# Reading the interface between a minibinder and FabZ

A phenylalanine juts from a β-strand of bacterial FabZ, its aromatic ring lying beside backbone groups that another strand can pair with. The target is the 3-hydroxyacyl-[acyl-carrier-protein] dehydratase of fatty acid synthesis, and the design facing it is a 93-residue minibinder.

Target sequence: MTTTTLDIHQILKLLPHRYPFLLVDRVLDMEKGKRITALKNVTMNEPFFNGHFPHRPVMPGVLMLEAMAQAAALLSFHSLDIVPDDNTVYYFAAIDGARFKRPVEPGDQLTLEVEIERMKAGISKFKGRALVGSELACEATLMCAMRQIN

Starting binder: ETIEEQIERVYKAMYGDDAEVEVTELPDGSFKVVATTIEDGERKVEVSVYPKFKSWAEALALLDEYLNKDYTVTLMQAIDSKGDTYFLVRWRR

Modelled complex:
Amino acid sequence: MTTTTLDIHQILKLLPHRYPFLLVDRVLDMEKGKRITALKNVTMNEPFFNGHFPHRPVMPGVLMLEAMAQAAALLSFHSLDIVPDDNTVYYFAAIDGARFKRPVEPGDQLTLEVEIERMKAGISKFKGRALVGSELACEATLMCAMRQIN
Amino acid sequence: ETIEEQIERVYKAMYGDDAEVEVTELPDGSFKVVATTIEDGERKVEVSVYPKFKSWAEALALLDEYLNKDYTVTLMQAIDSKGDTYFLVRWRR
Repeated sequence: MTTTTLDIHQILKLLPHRYPFLLVDRVLDMEKGKRITALKNVTMNEPFFNGHFPHRPVMPGVLMLEAMAQAAALLSFHSLDIVPDDNTVYYFAAIDGARFKRPVEPGDQLTLEVEIERMKAGISKFKGRALVGSELACEATLMCAMRQIN
Repeated sequence: ETIEEQIERVYKAMYGDDAEVEVTELPDGSFKVVATTIEDGERKVEVSVYPKFKSWAEALALLDEYLNKDYTVTLMQAIDSKGDTYFLVRWRR
């Protein structure tokens, strides 16, 4: 089966997020209507380490959740054949059952795995996991919404 | 679409479209949500109260506090007609 990959230039066309809030570097694999595997390289130069924490750089847990939500957005746009415009807002409407299993630090590469549980107009539900190698760092249920603003 | 309607839509995504959801804004600005579902022929009622925050920083701090403990946390994000974003947080053990 042909899988879909996206480089950063293609991602920039689909997500409005920019430095320092764009948290998906590459899509490694994507099955329309099913799942996405993406990655985020975590380096010592991440701006969120400036305050988290001065003596022990640890990626904030909520940013792991945000990264998974951005992967979900890419999966949603691809699965629905949607090209968002300037008036399209895609955001997590809810995050439920989030768990953190290990810290994520400079030098780690996050693999973001998101599966569709239910896709509906308005709000879609996903199972999200963030891994470092084979180790689970974070998991959660994500509910993401898409809205048009005036 | 009101904040109450956005909360209802999230709950139906969470529990199914057949869930009965009642959302009430309380005098302190928090939101009370009563969700009624049917599981194995039994009526289940869940009552939740969601403090409301306008500050992203406050919502993030609360998420970090509970996510690092043995709690299940629910965060909802709602956007009013002016485009202002509000955050609704619930936790339970």

The structures and effects described here all come from computation, not from experiment.

At the start, binder strand 4 pairs with the target backbone at Ala93 and Ile95. Binder helix 1 lies over target Ile123 and Met143, while helix 2 meets target Val62, Phe92 and Phe100. Each candidate is built from and compared with the template, the best design so far, and its mutations are kept only if it comes out ahead.

## Helix 1 and the binder's sheet

Problem: What does Met14→Leu/Val73→Glu do to the starting binder?

Solution: Predicted binding is weaker. In the template, Met14 of helix 1 rests against target Met143 and hydrogen-bonds through its backbone to target Lys125, while Val73 of strand 4 only grazes the target strand. The candidate cannot be placed reliably, so its contacts are unknown. Either the branched leucine or the new charge could be responsible.

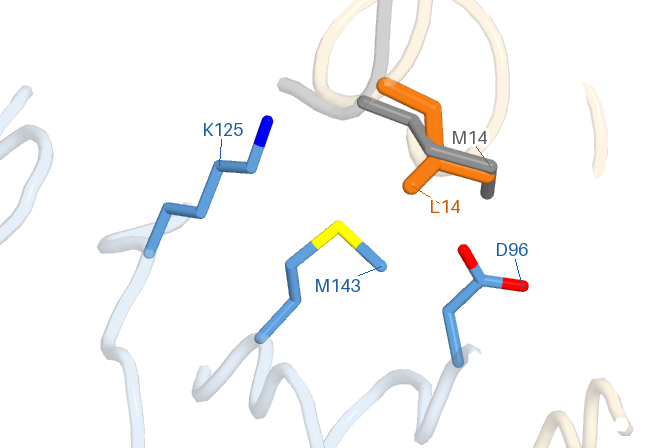
Binder Met14→Leu, with the old side chain gray, the new one orange, and target Asp96, Lys125 and Met143 blue. Dashes in these pictures mark polar contacts in a single prediction; some don't hold up in repeat predictions, and the text doesn't count them.

Problem: Binder Thr72, on strand 4, sits near target Arg99. How does Thr72→Glu fare?

Solution: The prediction hardly moves. Glutamate keeps threonine's contact with target Gly97 but loses the hydrogen bond to Arg99, and no salt bridge replaces it. Opposite charges can be neighbors without pairing.

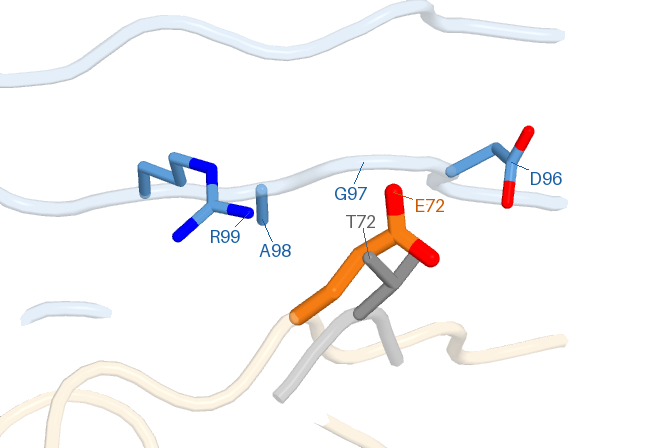
Binder Thr72→Glu beside target Asp96, Gly97, Ala98 and Arg99.

Problem: What follows when helix 1 takes Arg9→Glu/Ala13→Glu?

Solution: The candidate finishes level with the template. Both positions still touch target Ile123, and binder Glu13 adds salt bridges to target Arg118 and Lys120, plus a backbone hydrogen bond to Lys125. These additions bring no net gain, perhaps because exposed charges give up favorable contact with water in order to pair.

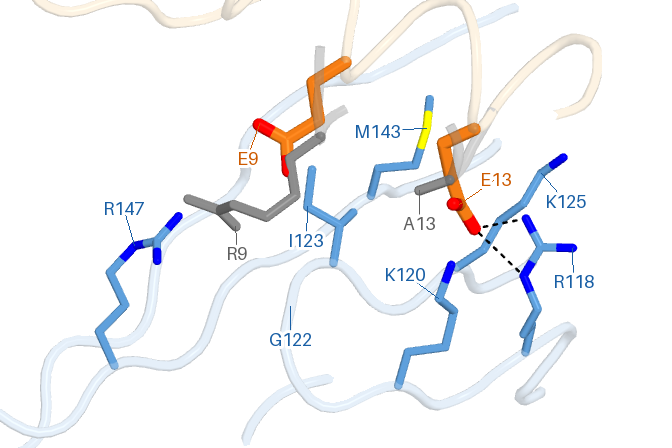
Binder Arg9→Glu/Ala13→Glu near target Arg118, Lys120, Ile123, Lys125 and Met143.

Problem: Does a larger ring on strand 5, Phe87→Trp, change anything?

Solution: Predicted binding stays about the same. Binder Phe87 has no lasting contact with the target, and tryptophan only brushes target Phe92, probably too lightly to matter.

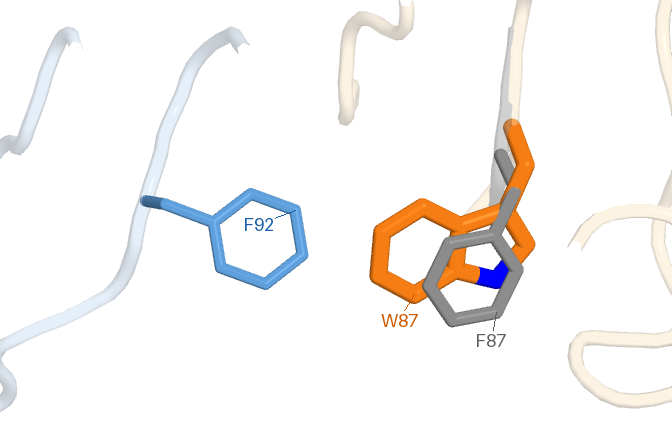
Binder Phe87→Trp with target Phe92.

Problem: How does the loop after helix 1 respond to Asp17→Glu?

Solution: The calculation has no real preference. Binder Asp17 forms salt bridges with target Arg118 and Lys120, whereas the longer glutamate merely skims Arg118. That the bridges can go at little cost suggests they contribute little here.

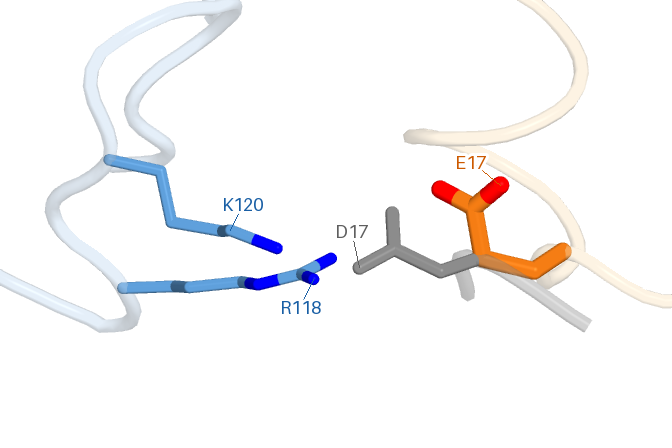
Binder Asp17→Glu facing target Arg118 and Lys120.

Problem: What is the effect of Met14→Ile/Gln77→Glu, in helix 1 and strand 4?

Solution: This pair is disfavored by the calculation. Binder Gln77 normally leans on target Tyr91, hydrogen-bonds to the backbone of Phe92 and pairs with Ala93. No trustworthy arrangement emerges for the candidate. A charged glutamate side chain cannot donate a hydrogen bond as glutamine does, and isoleucine may fit target Met143 less well than methionine, but the two effects cannot be separated.

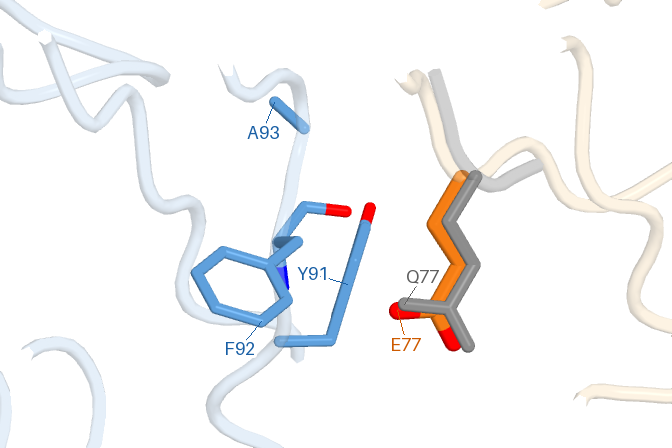
Binder Gln77→Glu alongside target Tyr91, Phe92 and Ala93.

Problem: Val10→Ile/Trp56→Phe enlarges a side chain on helix 1 and shrinks one on helix 2. Where does the balance fall?

Solution: It comes out roughly even. Binder Ile10 keeps valine's contacts with target Ala93 and Met143 but drops Ala94. Binder Trp56 sits against target Phe92, while its replacement just reaches Phe92 and Val62. A salt bridge appears between binder Arg90 and target Asp96, possibly offsetting the looser packing.

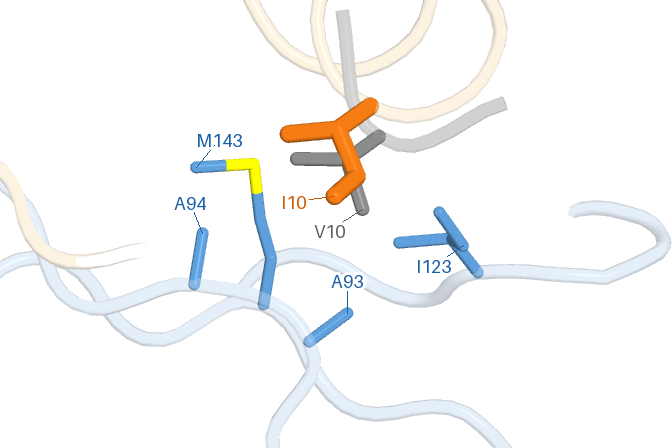
Binder Val10→Ile among target Ala93, Ala94, Ile123 and Met143.

Problem: What does Ile79→Glu do on strand 4, near target Arg147?

Solution: The modelled interaction is essentially unchanged. Isoleucine lies at the fringe of target Tyr91 and Arg147, and glutamate retains only a faint contact with the arginine, without a salt bridge. Binder Arg90 again pairs with target Asp96, with no overall benefit.

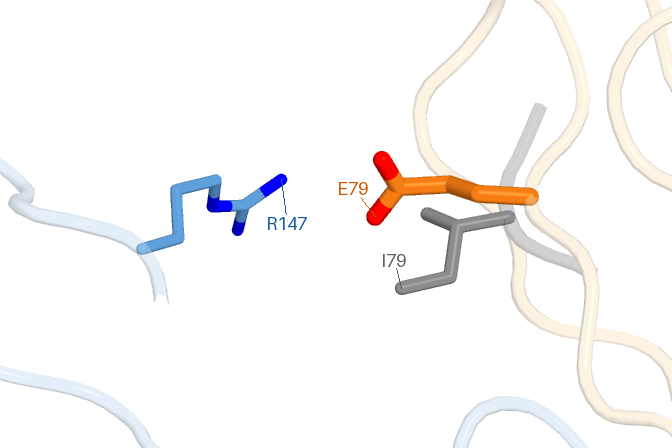
Binder Ile79→Glu near target Arg147, with the old binder laid onto the new pose.

Problem: How does Arg9→His/Thr74→Gln compare with the template, which is still the starting design?

Solution: It comes out behind in the prediction. Binder Arg9 originally lies against target Ile123, and Thr74 of strand 4 hydrogen-bonds to target Asp96. The candidate has no dependable modelled position. Threonine's short hydroxyl side chain may suit that aspartate better than a long amide, although histidine could also be the cause.

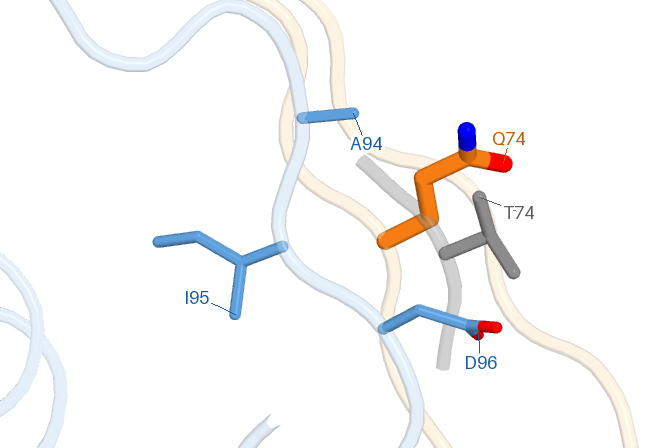
Binder Thr74→Gln opposite target Ala94, Ile95 and Asp96.

## Helix 2 and the turn into strand 4

Problem: Binder Asp70 lies in the loop before strand 4. What happens with Asp70→Gly?

Solution: Predicted binding is stronger, and Gly70 enters the template. Neither residue makes a persistent target contact, so contacts do not explain the result. Glycine may let the loop turn more easily, since it allows backbone angles that strain other residues.

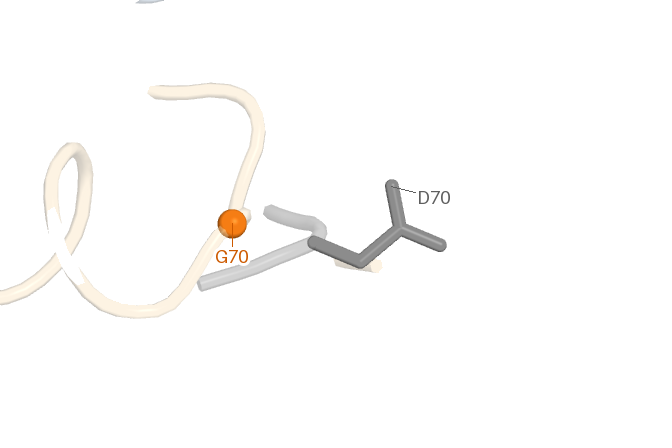
Binder Asp70→Gly, with no target residue close enough to be drawn.

Problem: With Gly70 in place, what comes of Leu63→Ala/Thr72→Glu?

Solution: The candidate comes out ahead in the prediction, and both mutations are carried forward. On helix 2, Leu63 presses on target Val62 and Leu65, whereas alanine scarcely reaches Val62. Binder Glu72 keeps the contact with target Gly97 and now forms a salt bridge with Arg99, which also gains hydrogen bonds to the backbones of binder Gly70 and Arg93. Since Thr72→Glu alone made no difference earlier, the smaller residue at 63 or the glycine loop may help this region settle around the arginine. Neither mutation can take sole credit.

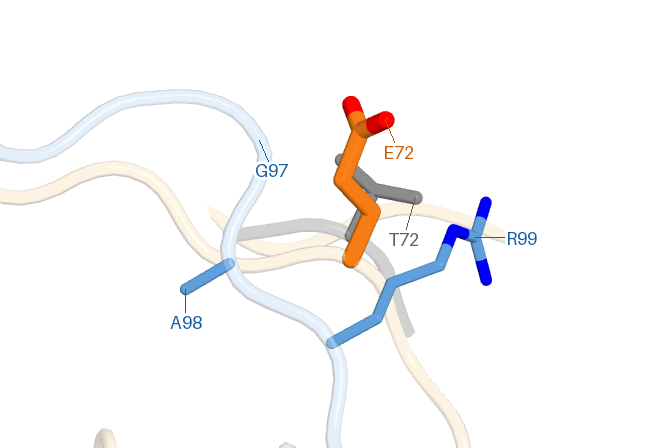
Binder Thr72→Glu with target Gly97, Ala98 and Arg99.

Problem: Ala13→Leu/Leu67→Phe adds hydrophobic bulk to both binder helices. How is it received?

Solution: The modelled interaction gets weaker. Binder Leu13 touches target Arg118, Ile123, Lys125 and Met143 but lacks alanine's backbone hydrogen bond to Lys125. Binder Phe67 keeps target Ala98 and Phe100, gains Val62 and Leu65, and loses Arg99. Either larger side chain might push the binder out of its preferred position, even while touching more of the target.

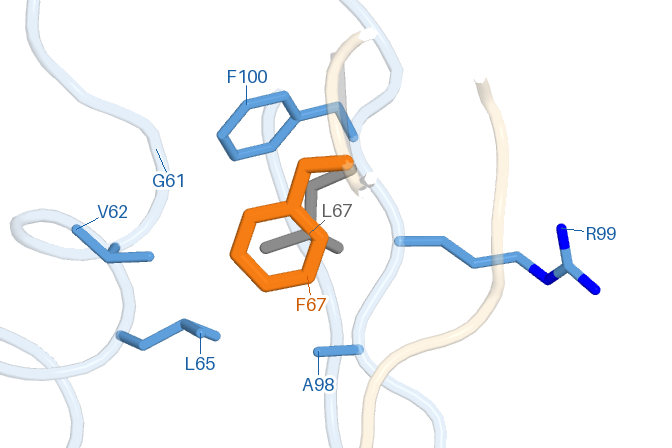
Binder Leu67→Phe amid target Gly61, Val62, Leu65, Ala98, Arg99 and Phe100.

## The paired strand and its flanking helices

Problem: What does Val10→Ile/Gln77→Arg do across helix 1 and strand 4?

Solution: The calculation rates it alongside the template. Binder Ile10 holds on to target Ala93 but loses Met143. Binder Arg77 trades the hydrogen bond to target Phe92 for contact with Tyr91, and binder Met76 slips off target Ala94. The backbone pairing with Ala93 survives, which may explain the tolerance.

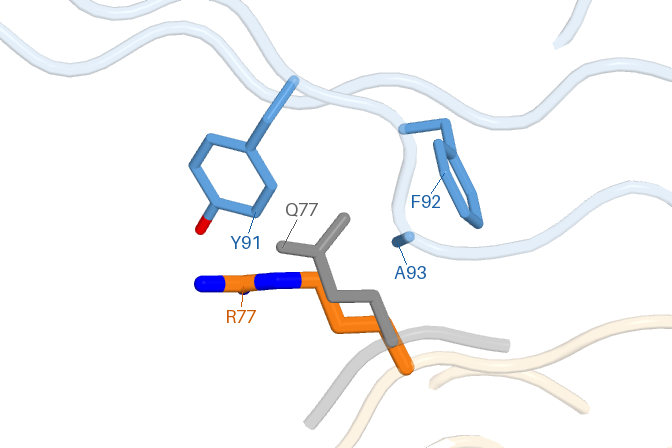
Binder Gln77→Arg next to target Tyr91, Phe92 and Ala93.

Problem: Does removing a charge from helix 1 with Lys12→Leu matter?

Solution: Predicted binding is much as before. Neither side chain engages the target consistently, so this position seems to lie outside the working interface.

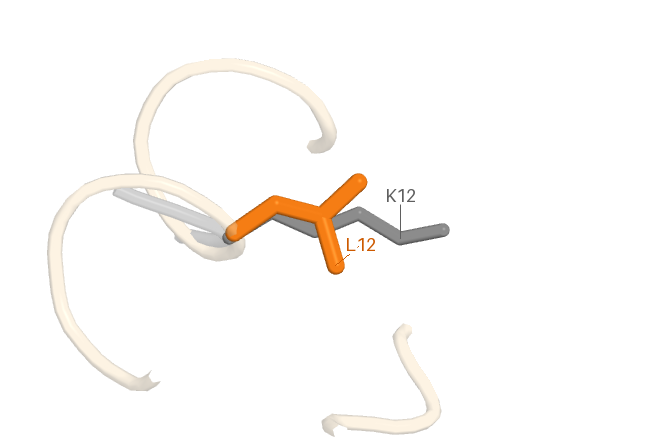
Binder Lys12→Leu, with no target residue near enough to show.

Problem: What results from Asp17→Gln/Thr74→Gln, in the loop after helix 1 and on strand 4?

Solution: The candidate falls far behind in the prediction. Binder Gln17 loses aspartate's slight contact with target Arg118 and Lys120. Binder Gln74 still touches target Asp96 but no longer hydrogen-bonds to it. Backbone hydrogen bonds also vanish between binder Ala13 and target Lys125, and between binder Val73 and target Gly97. Both candidates carrying Gln74 are disfavored, which suggests it disturbs the strand pairing, though it is never tested alone.

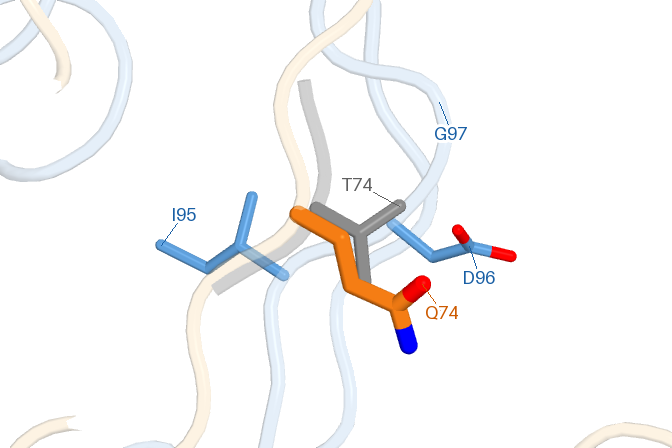
Binder Thr74→Gln against target Ile95, Asp96 and Gly97.

Problem: How does strand 4 take Glu72→Asp/Leu75→Met?

Solution: The modelled interaction holds about steady. Binder Met75 preserves leucine's packing and backbone pairing with target Ile95. The shorter Asp72 loses the salt bridge to target Arg99 and sits near the like charge of target Asp96. Elsewhere, binder Met14, Asp64 and Gly70 lose contacts, while binder Asp17 bridges to target Arg118 and binder Gln77 meets target Tyr91. These shifts may cancel, and the template keeps Glu72 and Leu75.

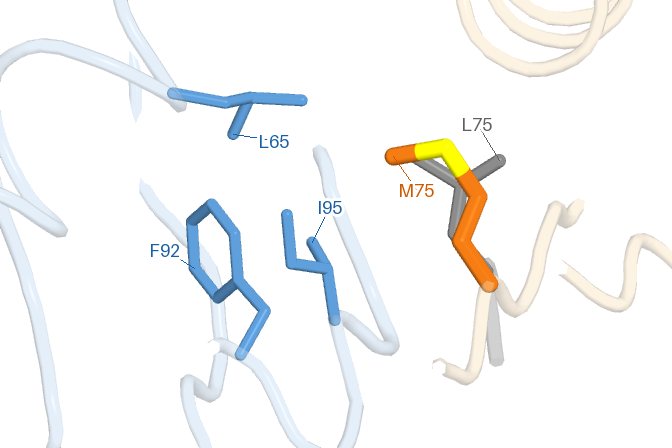
Binder Leu75→Met near target Leu65, Phe92 and Ile95.

Problem: What happens when helix 2 takes Leu60→Ala?

Solution: Predicted binding is far stronger, and this candidate becomes the template. Leucine lies against target Val62, whereas alanine makes only glancing contact. Reduced contact does not itself explain so large a gain. One plausible reading is that leucine crowds Val62, and that alanine, which suits helices well, lets helix 2 seat more comfortably.

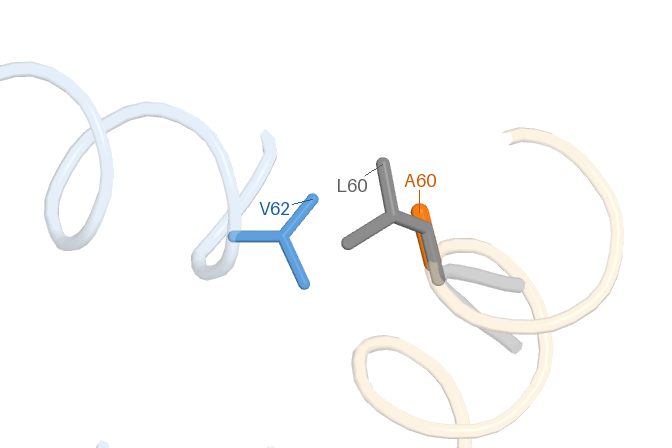
Binder Leu60→Ala beside target Val62.

## The interface as a whole

The best design overall carries Leu60→Ala/Leu63→Ala/Asp70→Gly/Thr72→Glu. It comes out far ahead of the start in the prediction, and its interface is modelled with confidence.

Final binder: ETIEEQIERVYKAMYGDDAEVEVTELPDGSFKVVATTIEDGERKVEVSVYPKFKSWAEAAALADEYLNKGYEVTLMQAIDSKGDTYFLVRWRR

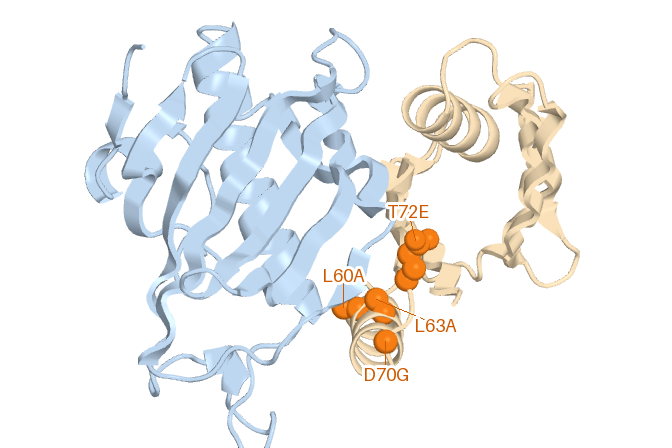
The final complex, with the target pale blue, the binder pale orange and the side chains that differ from the start as orange spheres.

The predictions favor a binder built around strand pairing, with the backbones of Val73, Leu75 and Gln77 bonded along target Ala93 to Ala98. Threonine at binder position 74 supplies a short hydrogen-bond donor for target Asp96. Glutamate at 72 and a glycine at 70 engage target Arg99, though the salt bridge appears dispensable in some settings.

On helix 2, the calculation favors small side chains facing target Val62, clearly at position 60 and possibly at 63. In the final model, binder Asp64 hydrogen-bonds to target His52 and Gly61, while hydrophobic binder Trp56 and Leu67 cover target Phe92 and Phe100, respectively. On helix 1, Val10, a small Ala13 and a flexible Met14 provide a nonpolar surface for target Ile123 and Met143.

The changes to avoid, each disfavored only as part of a pair, are branched replacements for binder Met14, glutamate at 73 or 77, glutamine at 74, and added hydrophobic bulk at 13 and 67 together. Extra salt bridges at the rim bring no predicted gain. Above all, the predictions favor an intact paired strand with room for helix 2 to lie beside it.